Side-chain replacements in a minibinder against a DUF11 domain-containing protein

The target was a DUF11 domain-containing protein from a Desulfobacteraceae bacterium.

Target sequence: MTRRYLGPFPNPGFAKQVNEVMETSLVGLISGEIGADYLGVPLGAAKGEGKVVDVWLSLGDSGRDDGDALSVELDVKINGTSCLTTKPEISGEAGAASTNKTTKEDDDTGVTQAVIDTSNNEYVAGDVFTYDLTLTRTATPTTEMANAVIVVELEPNN

Starting binder sequence: SEDFKLFTKYAIAFQIAIKLIEQIIDADNMSDEEIKKELEEINKSPILQILKIAYKDIKEVRLTLELKGDDRVVKIEIKLKDPDLKDLTLDLYI

Predicted starting complex, target first:
């Protein structure tokens, strides 16, 4: 039986605060090549009430398309309804080497940052978070897109 | 405290590392040597390298297996580029 927990901490108040902060995000990972769409992938269930305040996507390998379309777009859904008005997206660059890219506070080429839909970003306990990662790929790229991190930042109501 | 402020700033980075460990390390079915080998591969992972671009202040993220008595612990270290700041460490008991 695997027993997993974090610690030790310098005092009980610090440990409680750390645990609370760690529960204010949901993380999805894809290790390896992104060769197809990832639809309806579970991120977790809400433990209480709150709202989504940020979403970001990063790729360890942004790919290389040598002149063909290559991109990936992320949607995050609460009970099947998107919480985004702008879906974050990373595009591969034609003729350029694959590199690391992120939509988190980055103004890099081929990066679109998320915009939260404030009319659809609230959640309650038991709500289910999923993501869709949609691949656009018109030919076999020189280097595949790979190694994705999906982050959803939450602001609980208390 | 200053330690908690720094931890809060990088909490998501710790969560990404923890999630990656959870996906790869099956502690009940792996020997200490197998865990050490897998952690060496995770340390080279493009996913951990993402943390350096998502957090421009991060110099390195490193995972090591430590044995604390009967416990197996993955030490998660986040080393910051600013030499005046403490490295951040969190122990994950597996």
């Amino acid at each position: 039986m695997t027993r997993r927990y974090l610690g030790p901490f310098p005092n009980p108040g610090f440990a409680k605060q750390v645990n609370e902060v760690m529960e204010t995000s949901l993380v999805g990972l894809i290790s390896g090549e992104i060769g197809a769409d990832y639809l309806g992938v579970p991120l977790g269930a809400a433990k209480g009430e709150g709202k989504v305040v940020d979403v970001w996507l990063s790729l360890g390998d942004s790919g290389r398309d040598d002149g063909d379309a290559l991109s990936v777009e992320l949607d995050v859904k609460i009970n099947g309804t998107s919480c985004l008005t702008t879906k974050p997206e990373i595009s591969g660059e034609a003729g350029a080497a694959s590199t690391n890219k992120t939509t988190k506070e980055d103004d890099d080429t081929g990066v679109t940052q998320a915009v939260i839909d404030t009319s659809n970003n609230e959640y309650v306990a038991g709500d289910v978070f999923t993501y869709d990662l949609t691949l656009t790929r018109t030919a076999t790229p020189t280097t595949e897109m790979a190694n994705a991190v999906i982050v959803v930042e939450l602001e609980p109501n208390n | 405290s200053e330690d908690f402020k720094l931890f809060t700033k990088y909490a998501i980075a710790f969560q990404i590392a923890i999630k990656l460990i959870e996906q790869i390390i099956d502690a009940d079915n792996m020997s200490d040597e197998e865990i050490k080998k897998e952690l060496e591969e995770i340390n080279k992972s493009p996913i951990l390298q993402i943390l350096k671009i998502a957090y421009k202040d991060i110099k390195e993220v490193r995972l090591t297996l430590e044995l604390k008595g009967d416990d197996r612990v993955v030490k998660i270290e986040i080393k910051l580029k600013d030499p005046d700041l403490k490295d951040l460490t969190l122990d994950l008991y597996i």

All structures and changes in binding described here came from computation, not from experiment.

The first design made the replacement D91F in the binder's third strand, where aspartate lay against target Gly7 and Pro8, with a backbone hydrogen bond to Gly7. It was predicted to strengthen binding and became the running best. Phe91 touched target Leu6 and Gly7, and its backbone bonded to Leu6. An uncharged ring may have suited this nonpolar stretch, though contacts elsewhere also shifted.

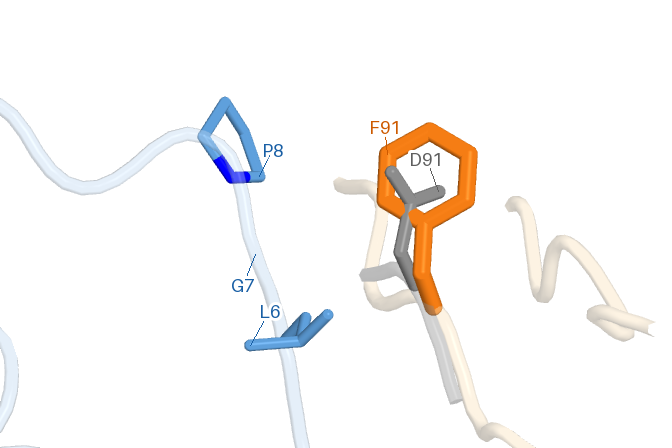
D91F beside target Leu6, Gly7 and Pro8, with the old side chain gray, the new one orange and target residues blue. Here and below, any dashes link polar atoms that lie close in one sampled model; the text counts only contacts that most of the models share.

Next, I94V shortened the binder's last residue, which had only grazed target Met1 and Thr2. Predicted binding weakened, and isoleucine stayed. Valine made no steady target contact, but so marginal a loss did not clearly explain the result.

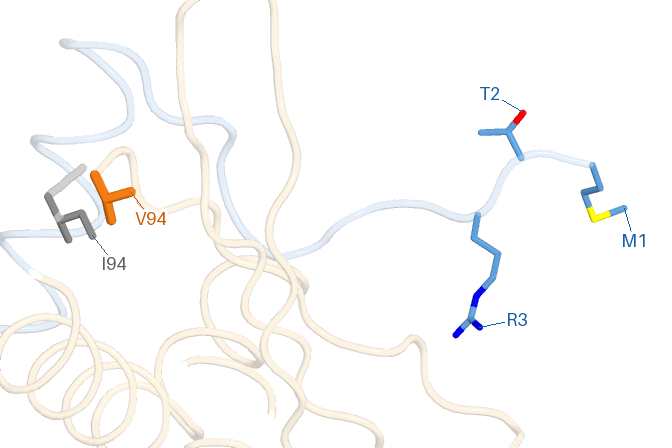
I94V near target Met1, Thr2 and Arg3.

Y55M replaced a binder loop tyrosine that rested against target Lys104. The design was predicted to weaken binding and was dropped. Methionine found no lasting partner, suggesting that the flat ring gave the lysine's long chain better support.

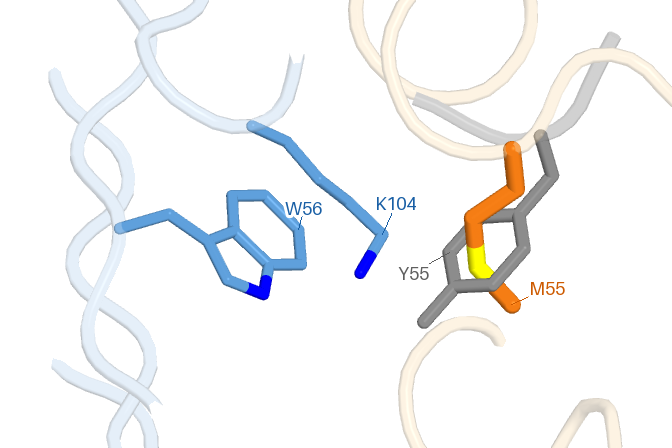
Y55M with target Trp56 and Lys104.

In the binder's first helix, I12T replaced an isoleucine touching target Ser25, Trp56, Val151 and Glu153. Stronger binding was predicted, making this the running best. Threonine gave up Trp56, which binder Ile16 picked up, but kept the other contacts and hydrogen-bonded to Glu153. Its hydroxyl probably suited this partly polar patch while its methyl preserved some packing.

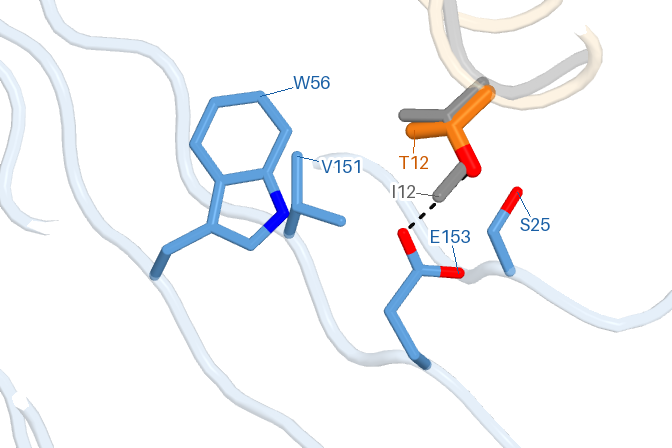
I12T among target Ser25, Trp56, Val151 and Glu153.

One helical turn along, I16L changed the binder residue nestled among target Val27, Trp56, Val149 and Val151. This was predicted to weaken binding, so Ile16 remained. Leucine kept only Val149, and binder Thr12 lost its bond to target Glu153. The hydrophobic patch apparently needed isoleucine's particular branching.

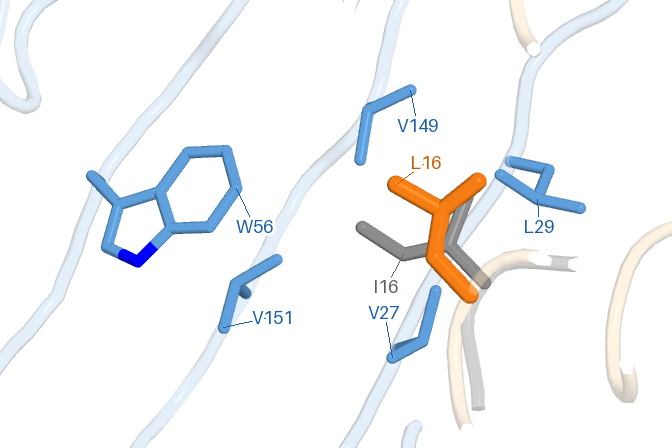
I16L with target Val27, Leu29, Trp56, Val149 and Val151.

The next design combined F4Q, K19P, I25V and L92Q. Binder Phe4 had covered target Phe14, Gln17, Val18 and Val21, and Lys19 had met target Val27 and Leu29. The other two lay loosely by the target's N-terminal stretch. The combination was predicted to weaken binding greatly and was discarded. Gln4 kept only Phe14 and Pro19 only Leu29, while Gln92 hydrogen-bonded to target Arg4. Lost hydrophobic cover and a proline within a helix were both plausible causes.

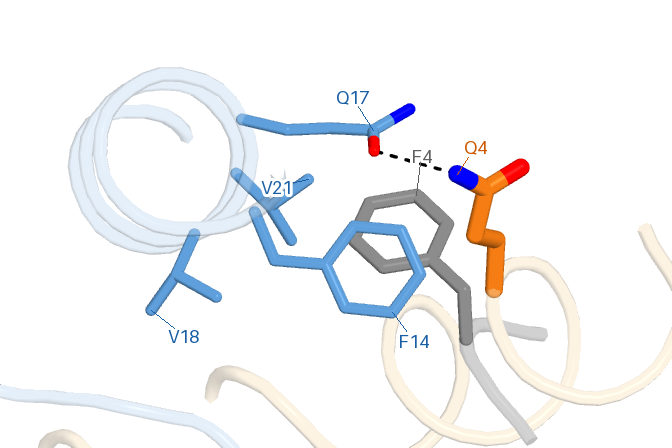
F4Q facing target Phe14, Gln17, Val18 and Val21.

F4Y, F14I, I53V and A54I were tried together. Binder Phe4 sat on that same target helix and binder Phe14 on target Met22. In the binder's third helix, Ile53 touched target Asn100 and Thr102, and Ala54 touched Trp56, with a backbone bond to Lys104. Predicted binding weakened sharply, leaving the running best unchanged. Tyr4 lost Val18, Val53 lost Thr102, Ile54 lost its backbone bond, and binder Ile16 left target Trp56. Crowding at position 54 may have contributed, but no replacement was isolated.

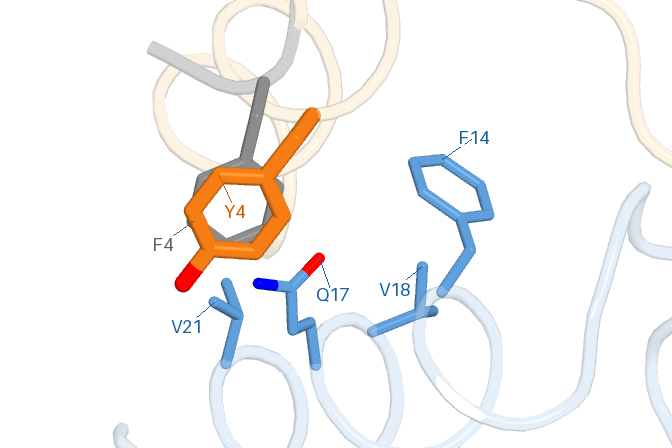
F4Y with target Phe14, Gln17, Val18 and Val21.

F7Y added a hydroxyl to the first-helix ring touching target Val18 and Met22. Predicted binding was essentially unchanged, and phenylalanine was kept. Tyrosine held Val18 and traded Met22 for target Phe9 and Phe14, so either ring seemed able to fill this site.

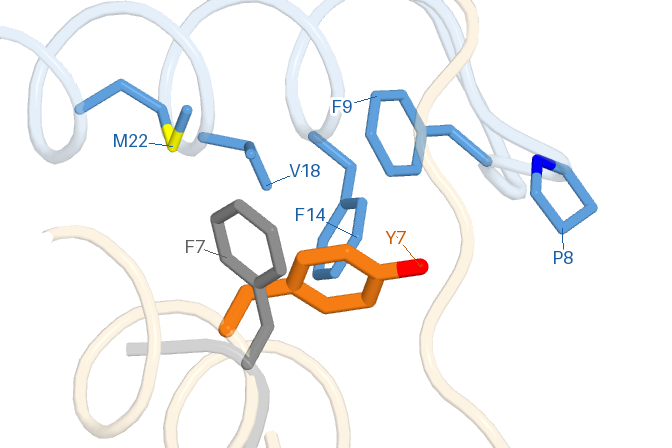
F7Y among target Pro8, Phe9, Phe14, Val18 and Met22.

Another design joined F4Y, F14L, I16E and I47L. Binder Phe4 and Phe14 had contacted the target's helical stretch, Ile16 the patch around target Trp56, and Ile47 target Ser31, Asn147 and Val149. It was predicted to weaken binding severely and was set aside. The complex could not be modelled reliably, so no new contacts could be read. Burying a charge at position 16 was a reasonable but unproven suspect.

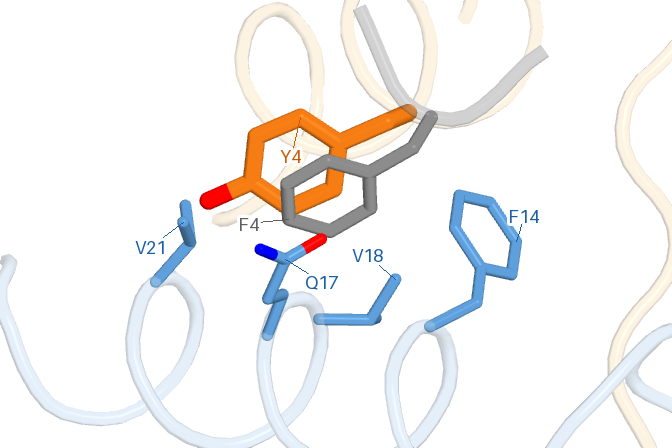
F4Y with target Phe14, Gln17, Val18 and Val21.

Q15Y, A54S, Y93H and I94F came next. Binder Gln15 had hydrogen-bonded to the backbone of target Met22, and Ala54 had touched target Trp56. Tyr93 had paired with the backbone of target Tyr5 and touched Gly7 and Pro8, while Ile94 skimmed target Arg4. Much weaker binding was predicted, and none was kept. Tyr15 moved to target Ser25 and Val27, Ser54 bonded to target Ser58, and His93 and Phe94 made only glancing contact. Losing the backbone bonds at positions 15 and 93 may have outweighed the gains.

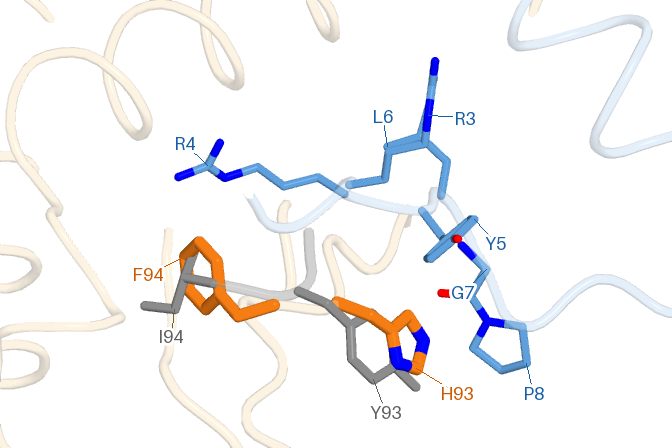
Y93H and I94F along target Arg3 through Pro8.

F7A removed the binder ring that met target Val18 and Met22. This alone was predicted to weaken binding greatly, and it was rejected. Ala7 now lay by target Phe14, Gln17 and Val18, all of which binder Phe4 lost. The helix had apparently shifted, suggesting that a large ring at position 7 held it in register.

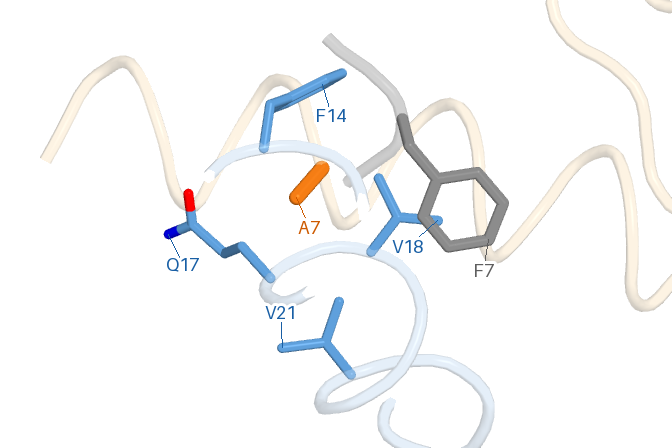
F7A with target Phe14, Gln17, Val18 and Val21, the old binder laid onto the new pose.

P46F replaced a proline in the binder's third helix that touched target Gly60 and Asn147. The prediction was for weaker binding, so proline stayed. Phenylalanine kept only Asn147, perhaps because these small or polar loop residues offered a large ring little to rest on.

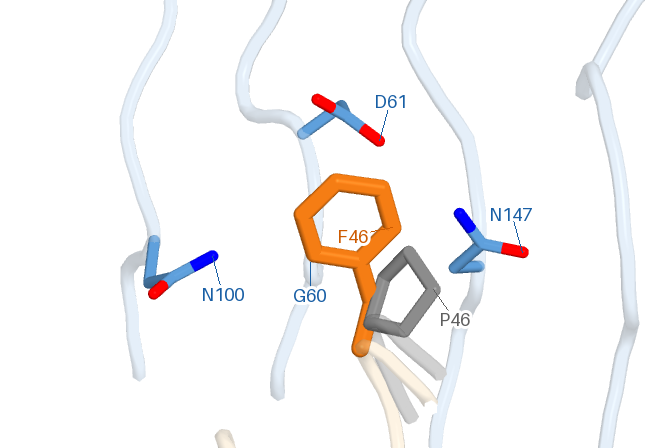
P46F near target Gly60, Asp61, Asn100 and Asn147.

F4L, I50A, I53H and F91E formed the next design. Binder Phe4 had covered the target's helix, and Ile50 had touched target Ser58, Leu59, Gly60 and Val149. Ile53 had met target Asn100 and Thr102, and Phe91 had a backbone bond to target Gly7. Together they were predicted to strengthen binding, giving a new running best. Leu4 kept all but Val21, while Ala50 and Glu91 nearly lost contact. His53 lay along target Asn100, Lys101 and Thr102, hydrogen-bonding to the Asn100 backbone and to Asp108. Histidine plausibly suited this polar loop, though the gain belonged to the whole set.

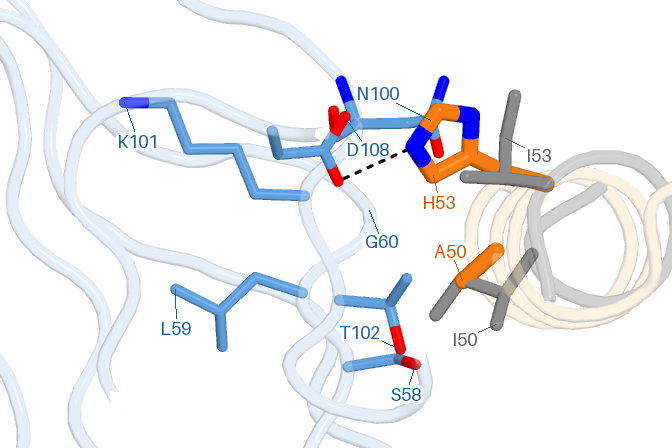
I53H and I50A with target Ser58, Leu59, Gly60, Asn100, Lys101, Thr102 and Asp108.

D3L, Q15R, T89I and E91F followed. Binder Asp3 had touched target Phe14, Gln15 had bonded to target Met22, Thr89 had no steady partner, and Glu91 had brushed target Tyr5. Predicted binding held about level, and the running best stood. Leu3 and Arg15 preserved the old contacts, Ile89 added none, and Phe91 reached target Gly7 and Pro8. Binder Asp71 lost a salt bridge to target Arg3, so gains and losses may have cancelled.

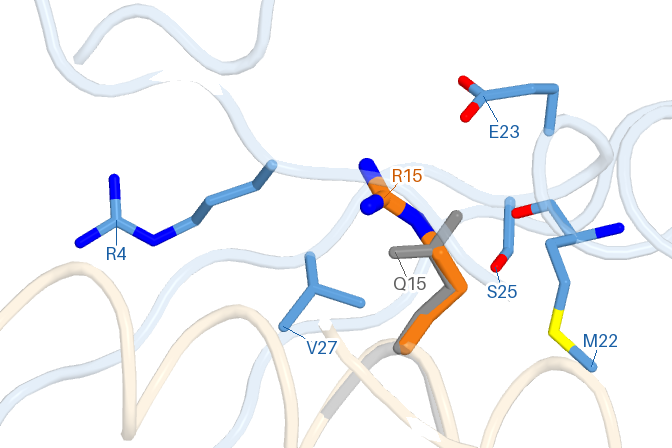
Q15R near target Arg4, Met22, Glu23, Ser25 and Val27.

The next set was L4F, I47T, H53D and E91D. Binder Leu4 had touched target Phe14, Gln17 and Val18, and Ile47 target Asn147 and Val149. His53 had held the target's Asn100 loop, and Glu91 lay near target Tyr5. This design was predicted to weaken binding and was not adopted. Phe4 regained target Val21 and Asp91 bonded to the backbone of target Gly7, but Thr47 made only faint contact and Asp53 kept just Asn100. Lost packing at position 47, or repulsion between Asp53 and target Asp108, could have been responsible.

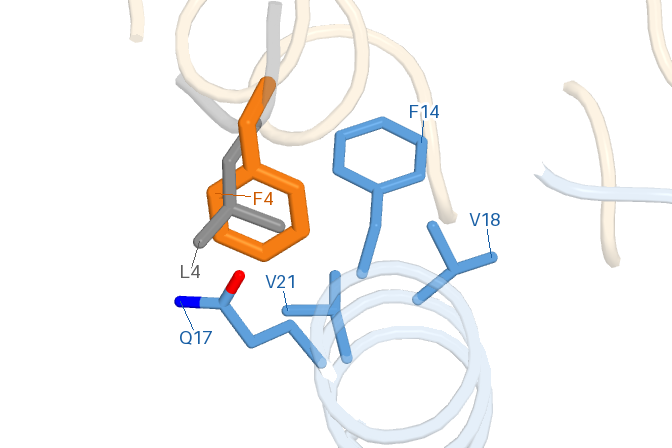
L4F with target Phe14, Gln17, Val18 and Val21.

A54L enlarged the binder alanine lying against target Trp56 and Thr102. Predicted binding weakened, and alanine was retained. Leucine added target Ser58 and a backbone bond to Lys104, but binder Ile16 lost Trp56 and His53 lost its bond to Asn100. The extra bulk probably displaced useful neighbors.

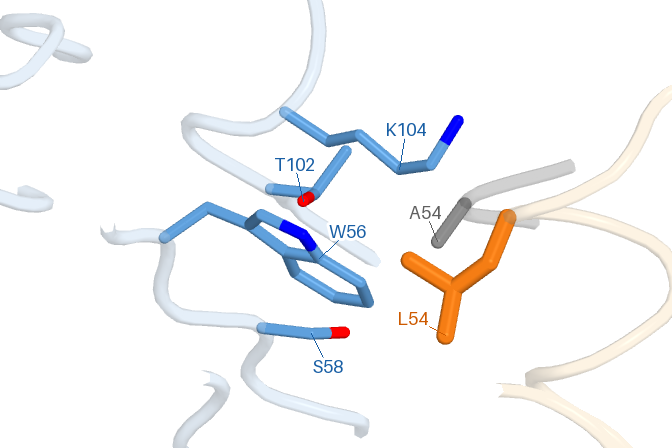
A54L among target Trp56, Ser58, Thr102 and Lys104.

D3E, A11E, P46I and T89P were made together. Binder Asp3 had touched target Phe14, Ala11 target Val21 and Met22, and Pro46 target Asn147, while Thr89 had no regular contact. A large weakening of binding was predicted, and the set was dropped. Glu3 and Ile46 kept the old contacts and Glu11 hydrogen-bonded to target Thr24 and Ser25, but binder Thr12 lost its Ser25 bond and Ile16 lost Trp56. Glutamate may have crowded the helix face, or Pro89 may have disturbed its strand.

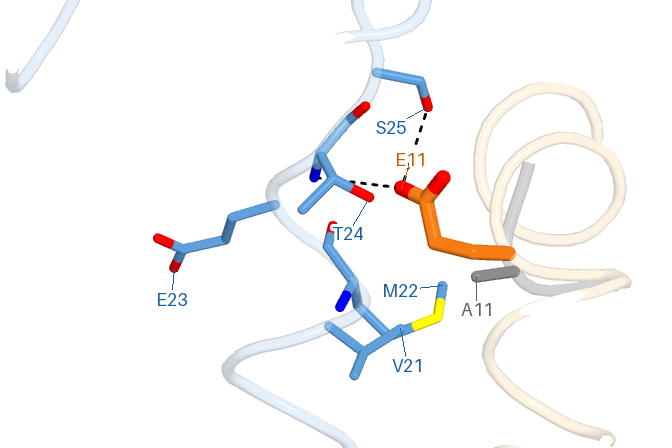
A11E beside target Val21 through Ser25.

The best design overall carried F4L, I12T, I50A, I53H and D91E. Its interface was modelled with confidence, and it was predicted to bind far more strongly than the starting binder.

Final binder sequence: SEDLKLFTKYATAFQIAIKLIEQIIDADNMSDEEIKKELEEINKSPILQALKHAYKDIKEVRLTLELKGDDRVVKIEIKLKDPDLKDLTLELYI

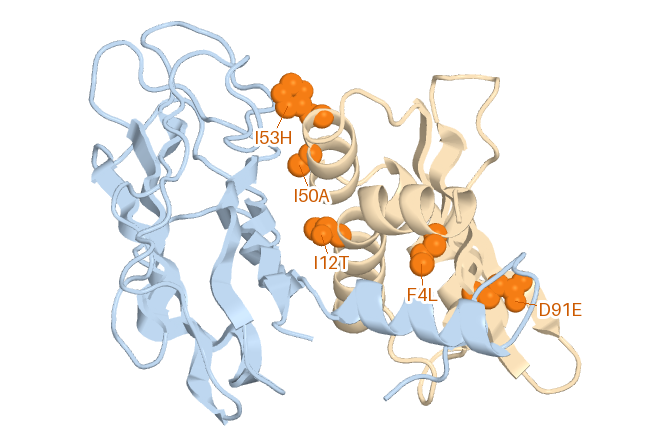
The final complex, with the target pale blue, the binder pale orange and side chains that differ from the start as orange spheres.

The predictions favored a first helix matched closely to the target's surface. That meant a hydrophobic residue at binder position 4 and an aromatic ring at 7 against the target's Phe14 to Met22 stretch, threonine at 12 beside target Ser25 and Glu153, and isoleucine at 16 on target Val27, Trp56, Val149 and Val151. They also favored Pro46, a small Ala54 and Tyr55 in the binder. Support for His53 against the target's polar loop, Ile47 by target Val149 and a backbone-bonding side chain at 15 came only from combined replacements.

The predictions disfavored stripping the ring from position 7, changing the shape at 16, adding bulk at 46 or 54 and shortening Ile94. Less certainly, they disfavored acidic residues at 11, 16 or 53 and new prolines within helices or strands. Added contacts tended not to pay when they cost the binder's Thr12 and Ile16 their partners.